The target was AmmeMemoRadiSam system protein B from the PVC group, possibly a single domain of it: MPGSTVAACPELTDLLCLHMRSLQRDSAAHEMEHGIEVLLPLIHRLSPETRVTGIVIGQADLEQCAQLAEGLAAALREYNRPVLLLISSDMNHFATDTENRRLDAMALERFDALDPDGLYRVCRQNRISMCGLLPAVIVFKTLQQLKQLDRCVPVGYGTSADVSGQTDRVVGYAGRLLC

The starting design was a 94-residue minibinder: SLIRALVAQLEEEGVLVEITVDEDEDEDDDRPKVTIPAAILVESLDTLRAAFPLMVKLAGAHHAEHDPSEVSSSIGAAITPNGRVLLTLTLRTN

The site on the target included a nonpolar helical surface (V38, L39, L42 and L46), a loop running from P82 to D90, and strands spanning V153 to T159 and Y173 to C179. Target F94 and V171 lay in loops, and S160 and V163 in another helical segment. All structures and effects on binding described here came from computational prediction, with no laboratory measurement behind them.

The first variant carried E12A in helix 1 of the binder. The starting design, which served as the current lead, could not be placed reliably on the target, so E12 had no assignable contacts. On the matter of E12A, predicted binding was essentially unaffected. The placement remained uncertain, and the substitution was not kept.

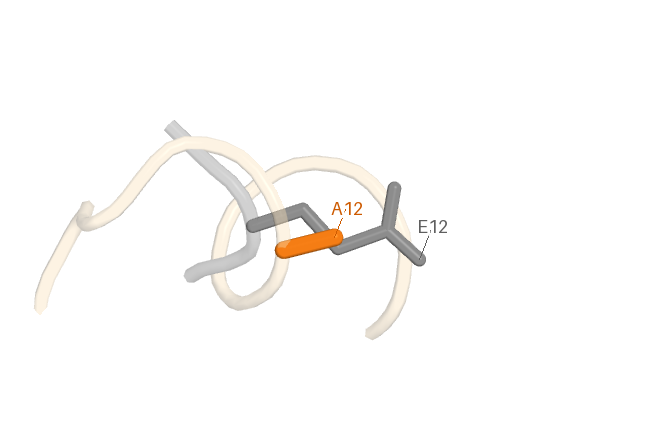
E12A is shown with the old side chain gray and the new one orange; target residues, blue in the close-ups, are too distant to appear here. Here and below, any dashes link polar atoms that lie close in one sampled model; the text follows the consensus of the predictions, so the two can differ.

P37D put a carboxylate in strand 2 of the binder, replacing a proline whose partners were likewise unknown. What happened to predicted binding with P37D was that it went down. This variant also lacked a dependable placement, so no contact could explain the result, and the starting design remained the current lead.

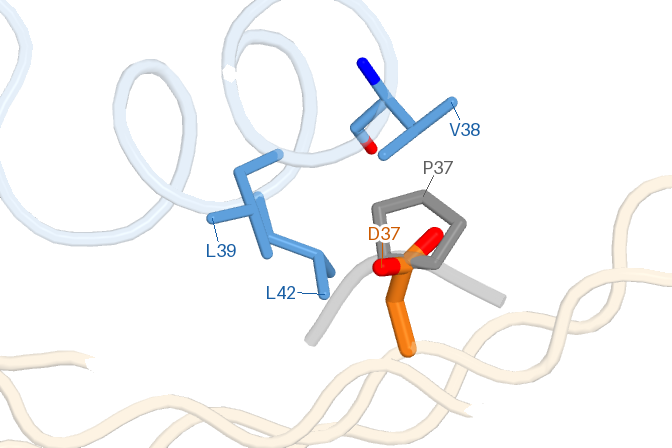
Binder substitution P37D is shown with target V38, L39 and L42.

E13R+P37A reversed a charge in helix 1 and replaced the same proline with alanine. Neither original residue had defined contacts. The computed outcome was a more stable complex, and the pair entered the current lead. The binder now had a credible placement, with A37 against target V38 and R13 making no consistent target contact. A small nonpolar side chain plausibly suited that valine, but the effects of the two substitutions could not be separated.

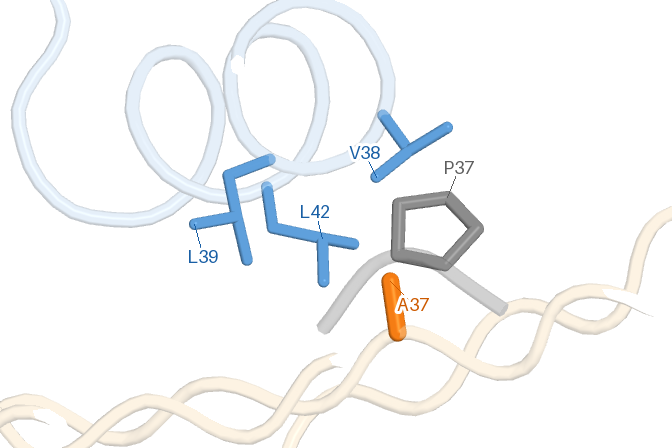
Binder substitution P37A is shown with target V38, L39 and L42.

T80D altered a strand 3 threonine that grazed target L84. Upon T80D, the complex was predicted to form less readily. The binder's position became uncertain again, perhaps because a charged group is costly to strip of water beside a leucine. T80 was retained.

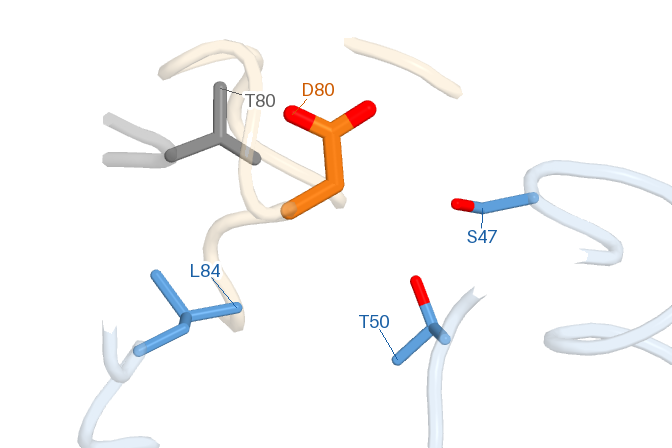
T80D is shown with target S47, T50 and L84, the variant being superimposed on the earlier design's pose.

L48F enlarged a helix 2 leucine that rested against target V155 and L177. With this substitution, predicted binding suffered greatly. No reliable placement survived, suggesting that a rigid aromatic ring could not fit where the branched leucine had. The current lead kept L48.

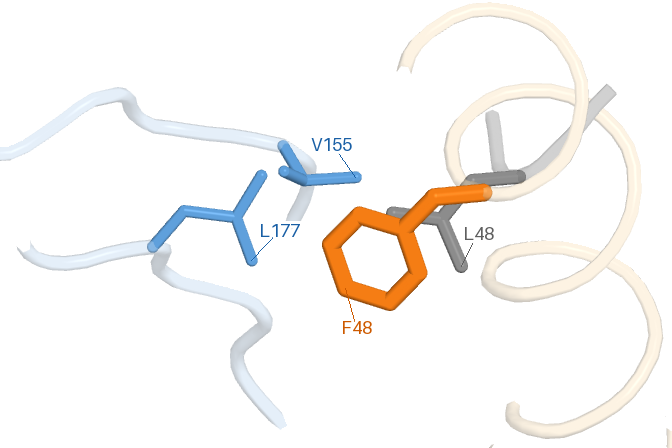
Binder substitution L48F is shown with target V155 and L177.

V56Y, farther along helix 2, replaced a valine lying against target G158 and Y173. Modelled binding went down with V56Y. The tyrosine kept those partners, reached target Y157 and hydrogen-bonded to target D162, but binder F52, H63 and A64 lost contact with target Y157, S160 and S164, respectively. The larger side chain probably made its local gains at the expense of the seating of the helix, and it was rejected.

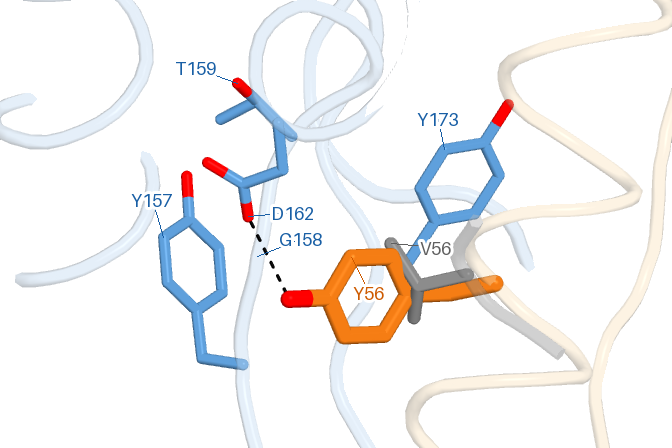
Binder substitution V56Y is shown with target Y157, G158, T159, D162 and Y173.

A37Y changed the strand 2 alanine that met target V38. The predicted outcome was a destabilized complex. The binder could no longer be positioned with confidence. Taken with the aspartate variant, this suggested that the target's helical surface suited a small, uncharged residue here, and A37 stayed.

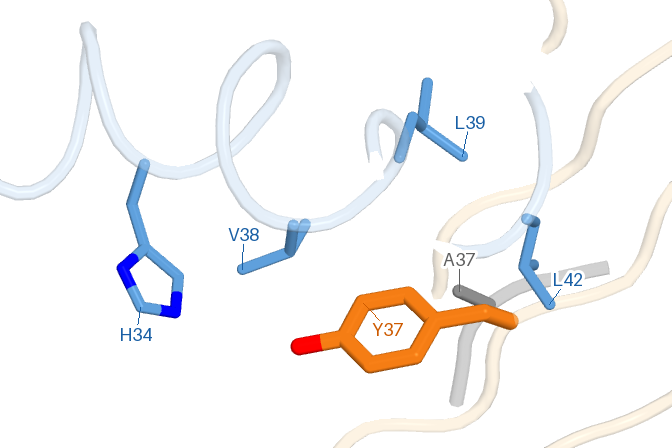
Binder substitution A37Y is shown with target H34, V38, L39 and L42.

P68A replaced a binder loop proline that brushed target F94 and Q166. Upon P68A, the complex was predicted to form far more readily, and this variant became the current lead. A68 itself only skimmed target F94. Elsewhere, binder V56 gained target T159 and binder R92 gained target H34, while binder L45 and L86 lost their packing with target V153 and L84, respectively. Because proline restricts the backbone, its removal may have let the neighbouring helix and strand settle better.

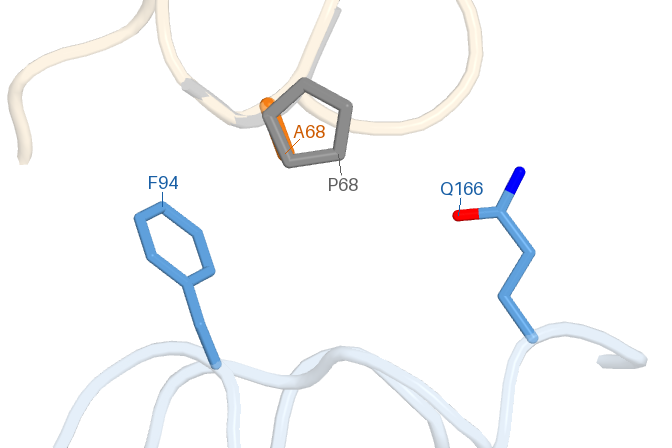
Binder substitution P68A is shown with target F94 and Q166.

S69V+A78W changed a loop serine in light contact with target F94 and R169, and a strand 3 alanine set against target L84. For this pair, predicted binding suffered severely. V69 kept the serine's marginal contacts, W78 reached target I43, V52, L84 and L86, and binder S73 gained a hydrogen bond to target D90. However, the backbone hydrogen bond between binder I75 and target S89 disappeared, as did the contacts of binder V56 with target T159 and binder L86 with target L86. The tryptophan may have wedged the strand away, although it was never tested alone. Both substitutions were dropped.

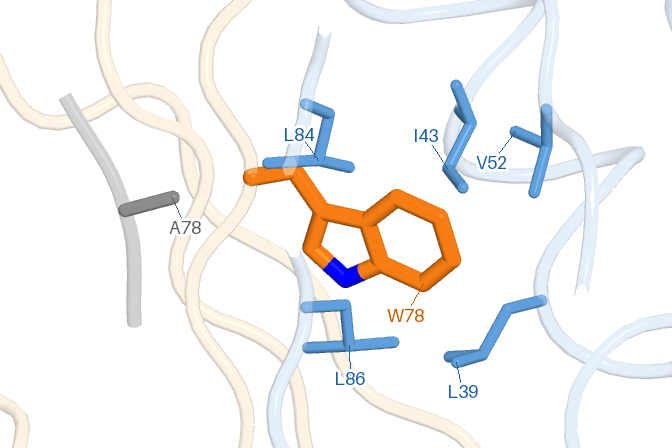
A78W is shown with target L39, I43, V52, L84 and L86, the old binder being superimposed on the new pose.

H63L replaced a helix 2 histidine that touched target S160 and hydrogen-bonded to target Y173. What happened to computed binding was that it went up, and H63L joined the current lead. The leucine gave up those interactions and lay against target V171. Nonpolar packing was apparently worth more here than a hydrogen bond that had to compete with water.

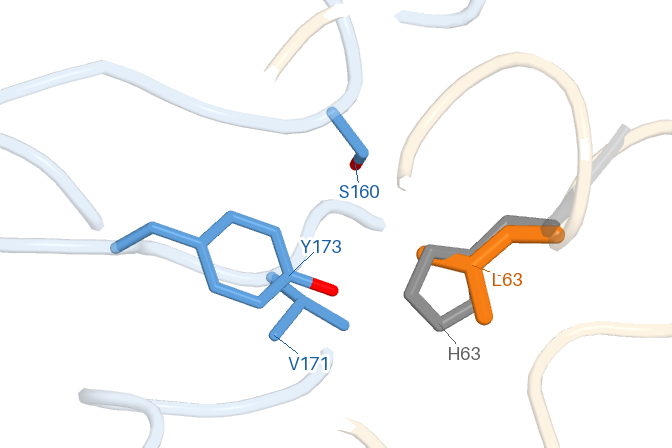
Binder substitution H63L is shown with target S160, V171 and Y173.

M55F altered a helix 2 methionine with no persistent target contact. The modelled outcome was a greatly destabilized complex. F55 had no steady partner on the target either, and the only contact change was a gain between binder L16 and target L42, so the interface did not explain the loss. Disturbed packing within the binder was one possibility. M55 was kept.

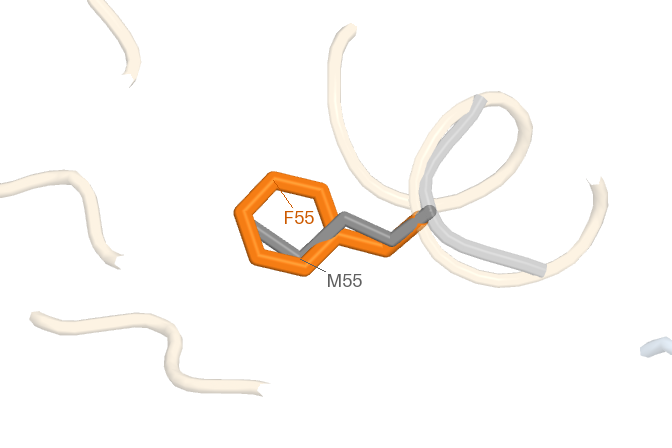
Binder substitution M55F is shown, with no target residue near enough to draw.

L45N put a polar amide in place of a helix 2 leucine that lightly touched target V153, V155 and L177. Upon L45N, the complex was expected to form much less readily. N45 made no steady target contact, and binder R49, F52 and V56 lost their packing against target V155, Y173 and T159, respectively, although binder A64 gained target S164 and binder I79 gained target L177. The leucine seemed to help seat the whole helix despite its faint contacts, and it was retained.

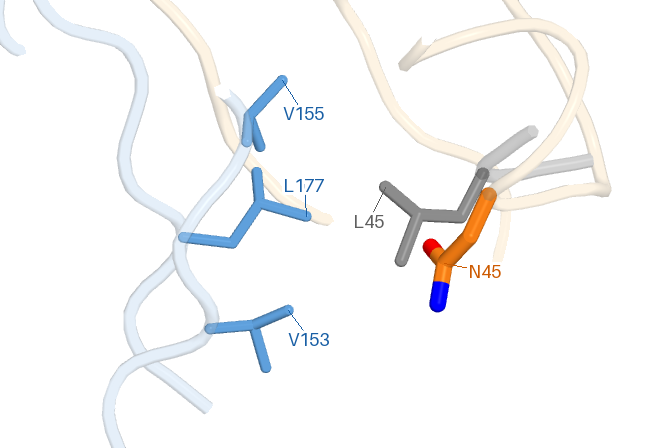
Binder substitution L45N is shown with target V153, V155 and L177.

I75L+A77L lay in strand 3. Binder I75 leaned on target Y173 and shared a backbone hydrogen bond with target S89, while A77 just reached target L86, I87, V155 and G175 to L177. On the matter of this pair, predicted binding suffered heavily. L75 kept the backbone bond, but both it and binder F52 lost target Y173. L77 pressed against target V155 and G175 to L177, binder S73 bonded to target D90, and binder L86 met target L84. Poorer packing around the tyrosine or crowding at position 77 could have been responsible, and neither substitution was carried forward.

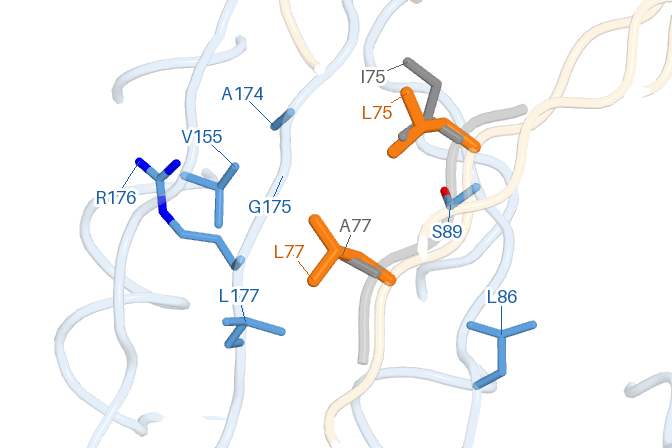
Binder substitutions I75L+A77L are shown with target L86, S89, V155, A174, G175, R176 and L177.

G60N added a side chain where helix 2 passed close to target S160, V163 and S164. Predicted binding went down sharply with G60N. The asparagine hydrogen-bonded to the backbone of target T159 and contacted target S160 and V163, but binder V56 lost its hold on T159. Glycine probably allowed a close approach that the new bond could not replace, and it stayed.

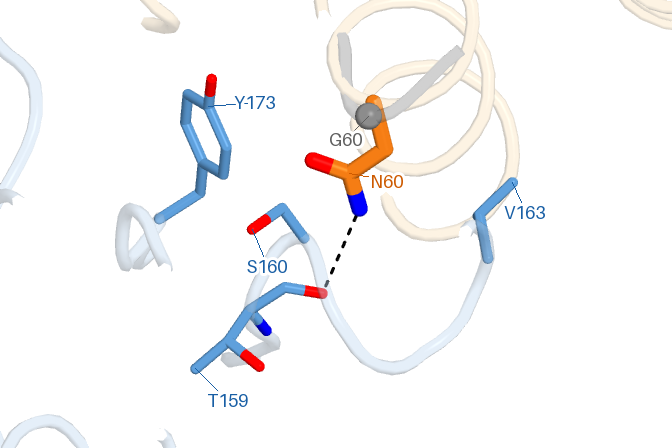
Binder substitution G60N is shown with target T159, S160, V163 and Y173.

V85Y enlarged a strand 4 valine in contact with target L177. The predicted outcome was a stabilized complex, and the variant became the current lead. Y85 still met target L177, and binder L48 and I79 now packed there too. Binder S69 closed on target F94, while binder F52 lost target Y173. The ring may have helped to enclose the target leucine in a tighter nonpolar cluster.

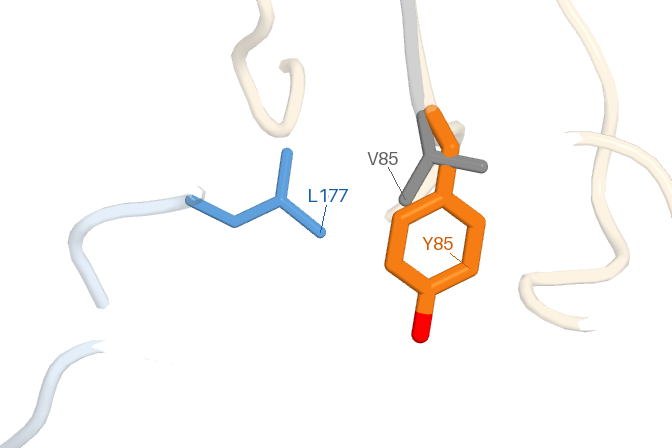
Binder substitution V85Y is shown with target L177.

S74A removed the hydroxyl from a strand 3 serine that hydrogen-bonded to target S88 and lay against target S88 and S89. Upon S74A, the complex was predicted to form about as readily. Alanine preserved the packing without the hydrogen bond, which implied that the bond contributed little on balance. The current lead kept S74.

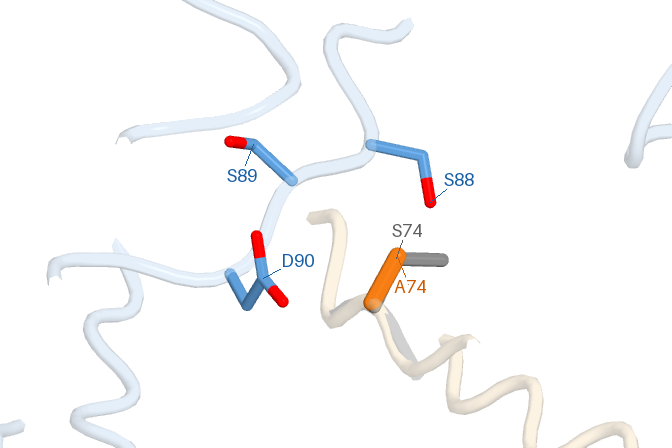
Binder substitution S74A is shown with target S88, S89 and D90.

F52K replaced a helix 2 phenylalanine spread across target V155, G156, Y157, A174 and G175. With F52K, modelled binding suffered greatly. Lysine reached only target V155 and G156, while binder V56 lost target T159 and binder T80 lost target L84. The target's glycines and alanine probably left a shallow surface that a flat ring covered much better than a flexible, charged chain. F52 was retained.

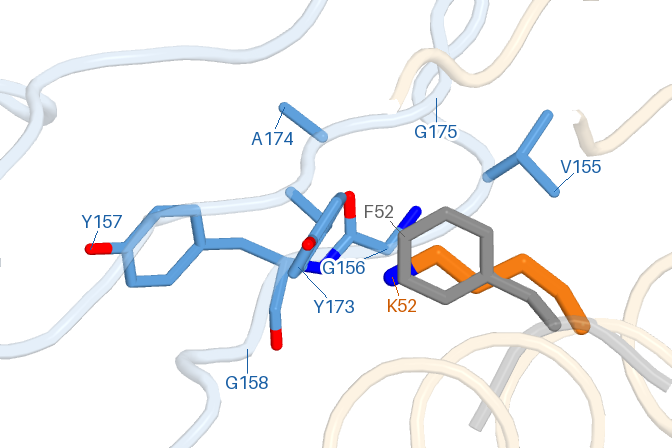
Binder substitution F52K is shown with target V155 to G158 and Y173 to G175.

K57P+A68D changed a helix 2 lysine resting on target V163 and the loop alanine that by then sat against target F94. The computed outcome was a far less stable complex. P57 still met target V163, but D68 had no lasting target contact. Binder L2 and T90 lost target V163 and L39, respectively, while binder L45 and F52 regained target V153 and Y173. Proline may have distorted the helix, or aspartate may have been a poor neighbour for the aromatic ring. The pair could not distinguish these causes and was discarded.

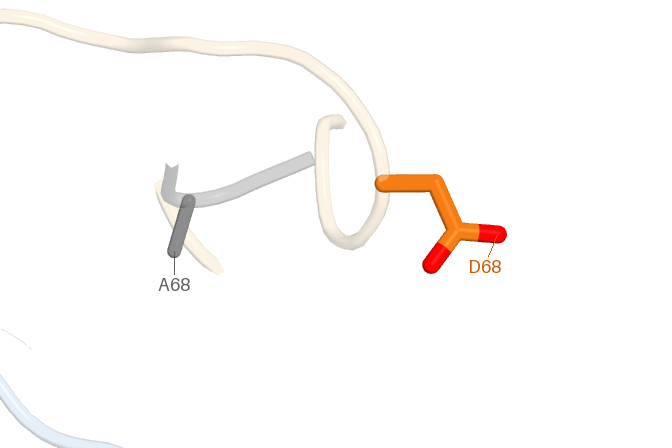
A68D is shown with the old binder superimposed on the new pose and no target residue near enough to draw.

The best design overall carried E13R+P37A+H63L+P68A+V85Y. It had a confidently modelled interface and was predicted to bind far better than the starting design.

Its sequence was: SLIRALVAQLEERGVLVEITVDEDEDEDDDRPKVTIAAAILVESLDTLRAAFPLMVKLAGAHLAEHDASEVSSSIGAAITPNGRYLLTLTLRTN

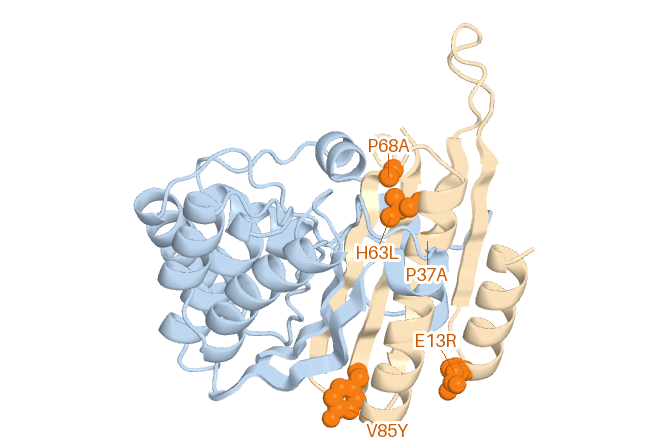
The final complex is shown with the target pale blue, the binder pale orange and the side chains that differ from the start as orange spheres.

The predictions favored a binder that laid a largely nonpolar face of helix 2 across the target's strands. That meant leucines at binder positions 45 and 48 near target V155 and L177, an aromatic ring at 52 over target G156 and G175, a compact valine at 56, glycine at 60, and leucine at 63 against target V171. In the binder's strands, the favored arrangement had I75 against target Y173 with its backbone bonded to target S89, and Y85 joining I79 around target L177. It also had alanines at binder positions 37, 77 and 78, although the evidence for these came partly or wholly from paired substitutions. Alanine was strongly preferred to proline at binder loop position 68, beside target F94, whereas the hydroxyl of binder S74 appeared dispensable.

The predictions disfavored charged or amide side chains facing nonpolar target residues, as at binder positions 37, 45, 52 and 80, and added bulk at 37, 48, 55, 56 and 60. New contacts or hydrogen bonds at the substituted residue often accompanied weaker predicted binding, so a side chain was best judged by how well the rest of the interface fitted around it.